Engineer: The target is an Agrobacterium protein containing a CdiI immunity protein domain, and the design is a 92-residue minibinder.

Target sequence: MSNTTIIERIKTTWYDFSVGELALTAFIDNYHRDVDAPEGLPYPLIVEAREIAHELQALVWAIKEDCVVDTLPAFRSLTAWIAKVQALRN

Starting binder: MIRIKKETLIEWLEIMKEDLEGILEFYKENGASEEQIEETEEVIERLEEMLEEVEESEDEIVEIPEKEYFRIFGKAIDVKLDYLDFERRLNN

The two are predicted to dock like this:
Amino acid sequence: MSNTTIIERIKTTWYDFSVGELALTAFIDNYHRDVDAPEGLPYPLIVEAREIAHELQALVWAIKEDCVVDTLPAFRSLTAWIAKVQALRN
Amino acid sequence: MIRIKKETLIEWLEIMKEDLEGILEFYKENGASEEQIEETEEVIERLEEMLEEVEESEDEIVEIPEKEYFRIFGKAIDVKLDYLDFERRLNN
């Protein structure tokens, strides 16, 4: 799967989440699936994406448990990861 | 409910606002569409409104409905994701 297609799918599911059409857990599942696609990303970027997905899942659990949260580190990591993937020529 | 420290939320709102202000200037200098510019300006305004409300809070921990929180930050992140795509296209 091309890097452009992966980014487009991630942006689409993020948009759906942001307007209330998709749950955060569903976004995380789609993100994880997109990153693990065959013939996709270099392994270090896959590992980084899995770390980000874990951080997002932890937020879901913390919010559900009424914990005090900090949501932006994970989302900044996500946007930084997207920038790295876009820098690839594929 | 999103529960977040007031100081942390103010910091994030300021960071996001600064990021989007930089994006707005880039858009204007590089011929982005009117829609992209207006959307970015609108999100900056919403971030400023929330910052003002949060600064008035006397509580150490601020509680915000999930829908409201993710609507604002979701839109801000969406603008940043669109910016990444715009910048990439300019470099082709």

What is the site like?

Analyst: Target helices present a largely hydrophobic face, including W14, F17, L24, I63 and F75, beside a loop from D66 to D70. All structures and binding outcomes here are computed, and none is measured.

Engineer: Does E66M improve the fit to the target?

Analyst: No, predicted binding worsens. Either side chain, in binder helix 3, rests against target I63, but binder F70 loses I63 and binder G74 loses its backbone hydrogen bond to target W14. The helix may sit less well. We keep the starting design as the template.

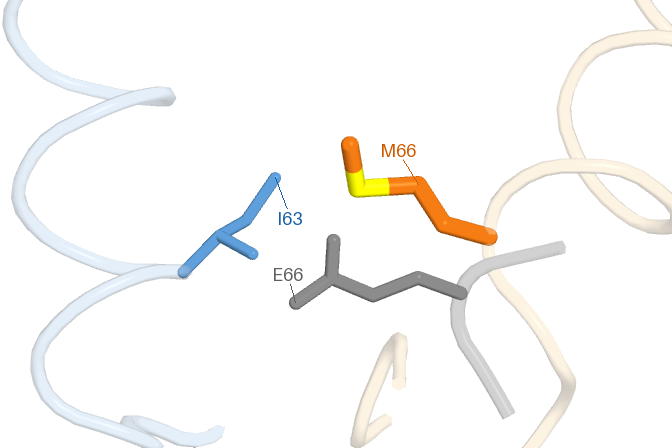
E66M beside target I63, with the old side chain gray, the new one orange and target residues blue. The close-ups each come from a single predicted structure, whose polar contacts are dashed; the text follows the consensus of the predictions, so the two can differ.

Engineer: Say whether I4Y raises binding.

Analyst: It does, in the prediction. In binder strand 1, isoleucine only grazes target V68 and V69. Tyrosine packs against target D70 and L72 and hydrogen-bonds to D70 and the T71 and L72 backbone. Its reach and hydroxyl probably explain the gain. I4Y joins the template.

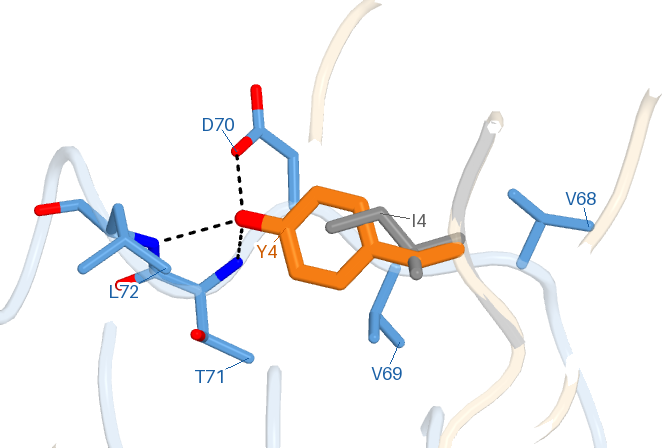
I4Y with target V68 through L72.

Engineer: Should the I2V variant bind worse than the template?

Analyst: No, it is predicted to bind better. Shortening this strand 1 side chain loosens its contact with target I63, while binder F70 gains target L24. The benefit may be indirect. I2V is carried forward too.

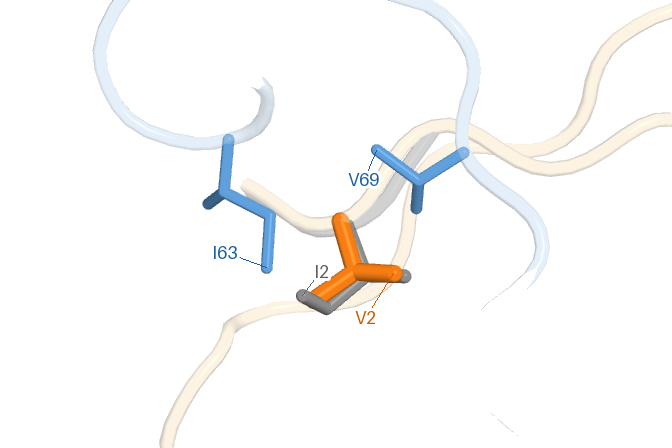
I2V with target I63 and V69.

Engineer: Is D19E a help, a hindrance or neither?

Analyst: Neither, as modelled. Both acids form a salt bridge from binder helix 1 to target R76, so the extra length seems immaterial. D19 stays.

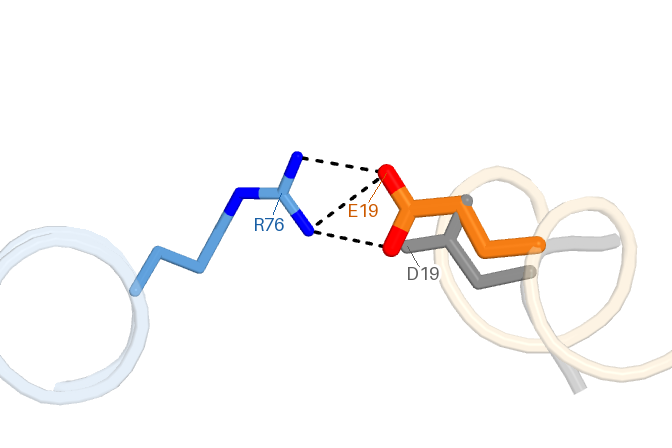
D19E with target R76.

Engineer: Which way does K5L/W12I/M16W/Y69F push binding?

Analyst: Sharply downward, in the prediction. Binder position 12 loses its hydrogen bond to target D70 and its packing against P73 and R76, and position 69 loses its bond to target T71. The new W16 reaches target L72 and F75, while position 5 remains peripheral. This variant alone cannot apportion blame.

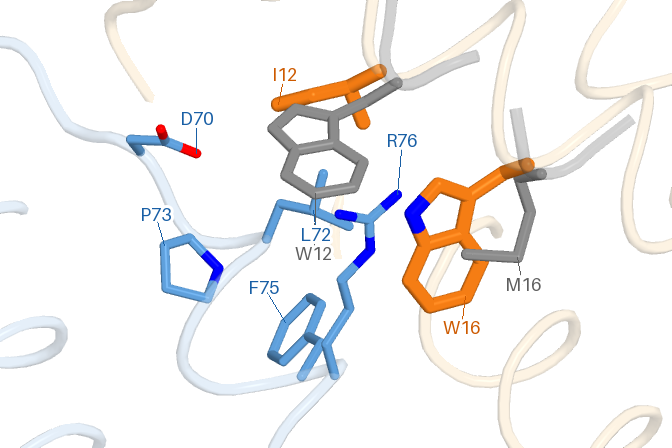
W12I/M16W with target D70, L72, P73, F75 and R76.

Engineer: Does L84N improve complementarity?

Analyst: No, computed binding weakens. Leucine in binder helix 3 lies against target A83, which asparagine only brushes. A polar amide is probably a poor partner for that methyl group.

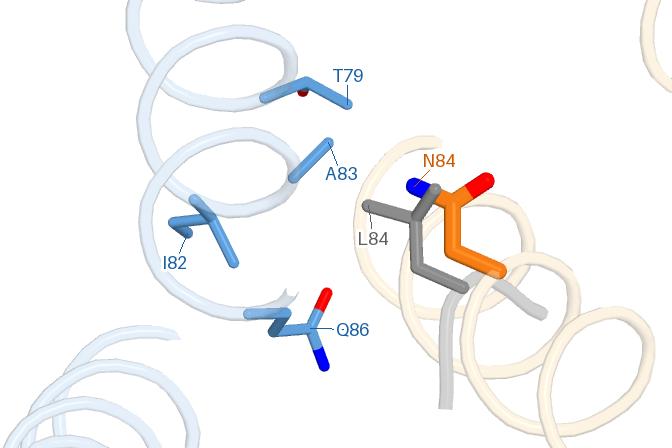
L84N with target T79, I82, A83 and Q86.

Engineer: Does I77L raise binding?

Analyst: It doesn't; predicted binding falls steeply. This helix 3 residue keeps target W14 but trades F75 for T79, and binder Y4 loses target L72. The two side chains are isomers, so shape likely matters here.

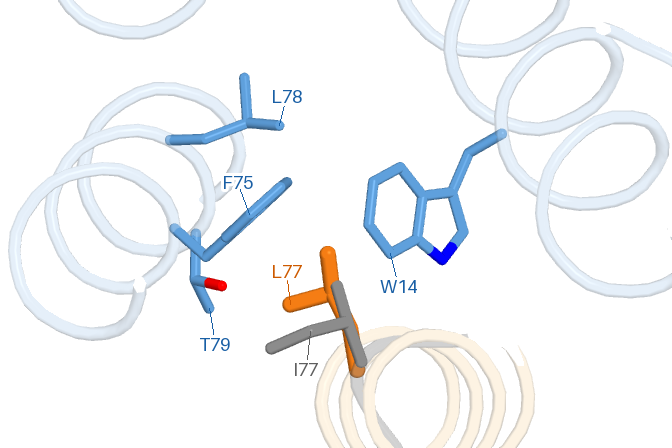
I77L with target W14, F75, L78 and T79.

Engineer: Should M1F/I61Y/F70I/R88N bind worse than the template?

Analyst: Yes, far worse by prediction, with no reliable bound arrangement to inspect. In the template, binder F70 packs against target F17, L24, I63 and F75, and binder I61 against target V68, while positions 1 and 88 are marginal. Replacing F70 is a plausible but unproven cause.

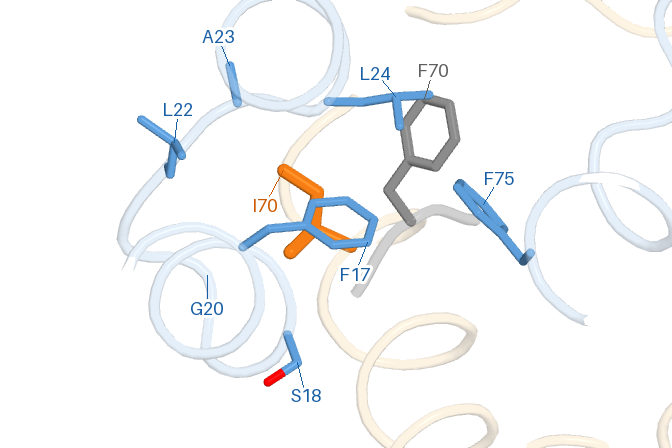
F70I with nearby target residues including F17, L24 and F75.

Engineer: What is your verdict on Y4S/Y69V/F70Y/D78Y?

Analyst: A major hindrance, as modelled. Binder S4 lacks the tyrosine's hydrogen bonds, binder V69 leaves target T71, and binder Y70 misses target F75. The new Y78 packs against target W14 and Y15, apparently too little compensation.

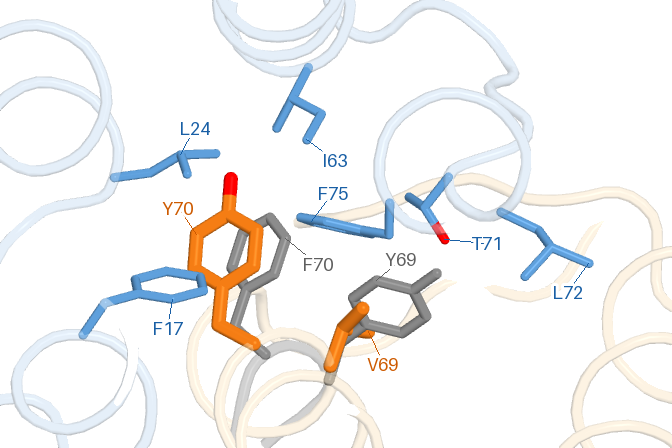
F70Y/Y69V with target F17, L24, I63, T71, L72 and F75.

Engineer: In which direction does K75G move binding?

Analyst: Downward, computationally. Lysine in binder helix 3 lies against target S18. Glycine gives up most of that contact and may loosen the helix. Binder Y4 also loses target L72.

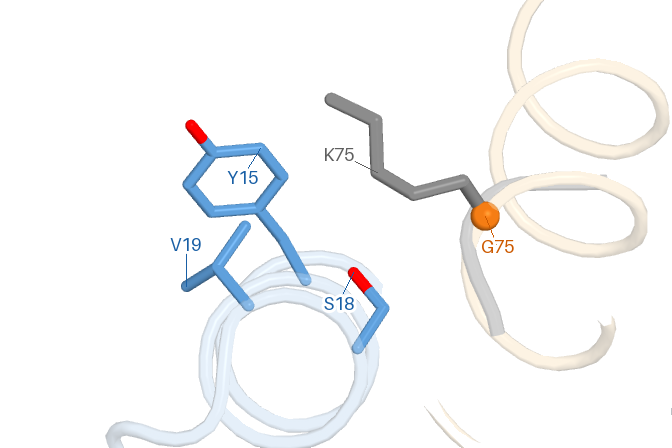
K75G with target Y15, S18 and V19.

Engineer: Does Y4V/E66Q/F70M/D85E improve the interface?

Analyst: No, predicted binding is much weaker. Binder V4 keeps only target V69, binder M70 loses target L24 and I63, and binder Q66 slips from I63. Together these losses seem to outweigh a new hydrogen bond from binder E85 to target Q86.

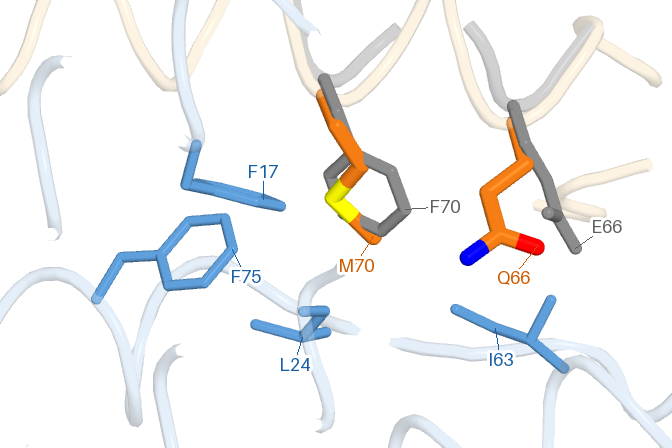
F70M/E66Q with target F17, L24, I63 and F75.

Engineer: Say whether Y4H raises binding.

Analyst: It doesn't; the modelled drop is large. Histidine still touches target D70 but makes none of tyrosine's hydrogen bonds. A polar ring seems insufficient without the longer reach to the target backbone.

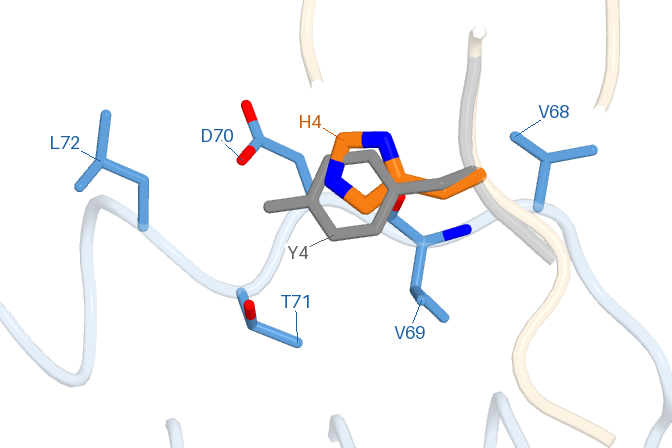
Y4H with target V68 through L72.

Engineer: Should T8V bind worse than the template?

Analyst: Yes, it is expected to be far worse. Both side chains, in binder helix 1, only skim target D70, so local contacts don't explain it. Elsewhere, binder D19, L81 and L84 lose interactions with target R76, K11 and A83, respectively.

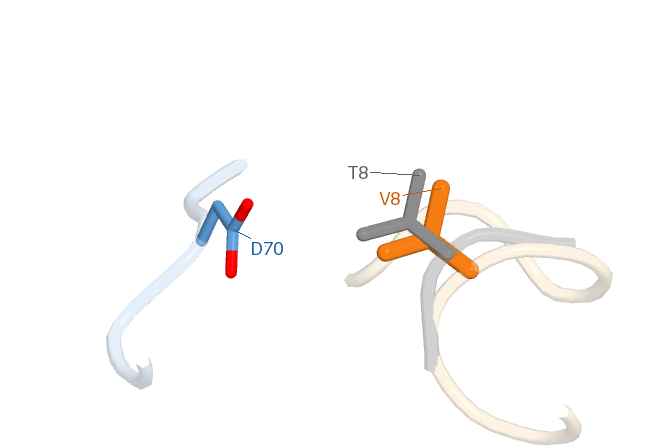
T8V with target D70.

Engineer: Does F70L/I77V/D78G/R88Q help or hinder?

Analyst: It hinders greatly, in the prediction. Binder L70 retains only target F17. Binder V77 keeps target W14 and F75, binder G78 makes little contact, and binder Q88 bonds to the target Q86 backbone. Lost packing at 70 is a suspect, though it isn't isolated.

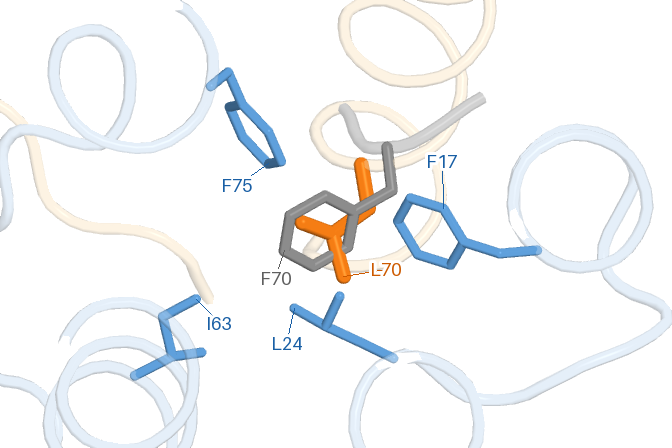
F70L with target F17, L24, I63 and F75.

Engineer: Which way does Y69F push binding?

Analyst: Far downward, as computed. The ring in binder helix 3 still meets target T71, but the hydrogen bond goes with the hydroxyl. Binder Y4 gains a bond to T71 without rescuing the variant. That hydroxyl appears important, and its loss could account for much of the K5L/W12I/M16W/Y69F result.

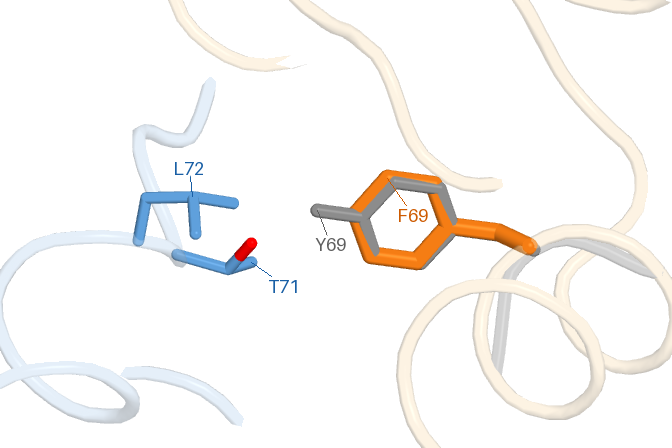
Y69F with target T71 and L72.

Engineer: Does L84E improve complementarity?

Analyst: No, predicted binding worsens greatly. Like asparagine, glutamate gives up close packing on target A83, and the salt bridge from binder D19 to target R76 also goes. Both results suggest that position 84 prefers a nonpolar side chain.

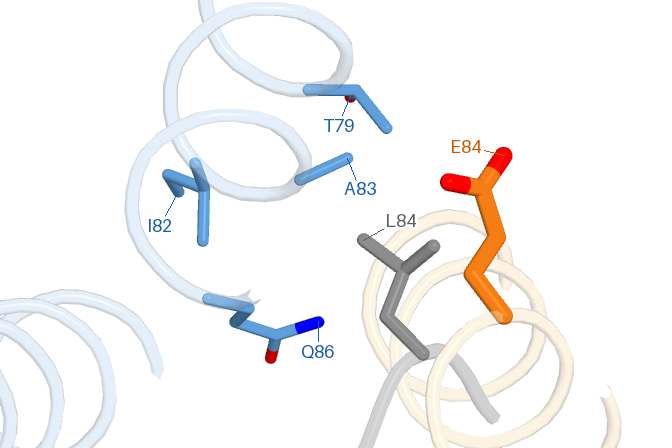
L84E with target T79, I82, A83 and Q86.

Engineer: Does T8R/V62I/F73I/D78Q raise binding?

Analyst: It does, by prediction, and becomes the template. Binder R8 forms a salt bridge with target D70. Binder position 73 moves from target L72 to F75, and binder Q78 packs against target W14 and Y15, which aspartate only grazed. Position 62 has no lasting target contact either way. Binder W12 switches its hydrogen bond from target D70 to T71. No single mutation can take the credit.

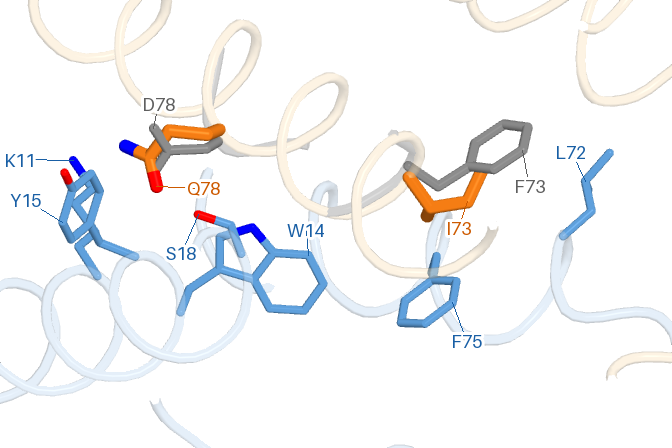
D78Q/F73I with target K11, W14, Y15, S18, L72 and F75.

Engineer: Which design is best overall?

Analyst: The one combining I2V/I4Y/T8R/V62I/F73I/D78Q. It is predicted to bind far better than the start, with a confidently modelled interface.

Final binder: MVRYKKERLIEWLEIMKEDLEGILEFYKENGASEEQIEETEEVIERLEEMLEEVEESEDEIIEIPEKEYFRIIGKAIQVKLDYLDFERRLNN

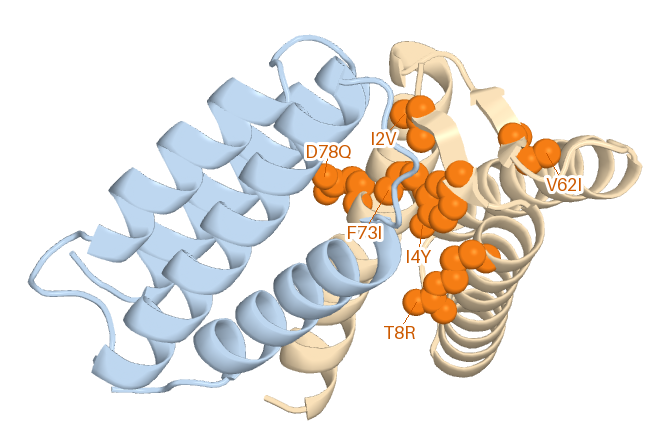
The final complex, with the target pale blue, the binder pale orange and side chains that differ from the start as orange spheres.

Engineer: What does this target want from a binder?

Analyst: The predictions favor hydrogen bonding around target D70 to L72, with closely fitted hydrophobic packing alongside. On the binder, that means tyrosines at 4 and 69, isoleucine at 77 against target W14 and F75, and leucine at 84 against target A83. Valine beats isoleucine at 2, and either acid serves at 19. Binder F70 and W12 make broad contacts, and R8, I73 and Q78 look useful, but these are only ever changed in groups.

The predictions argue against removing either tyrosine's hydroxyl, shrinking position 70, or putting polar side chains at 84. They also disfavor methionine at 66, glycine at 75, and even the conservative-looking I77L and T8V.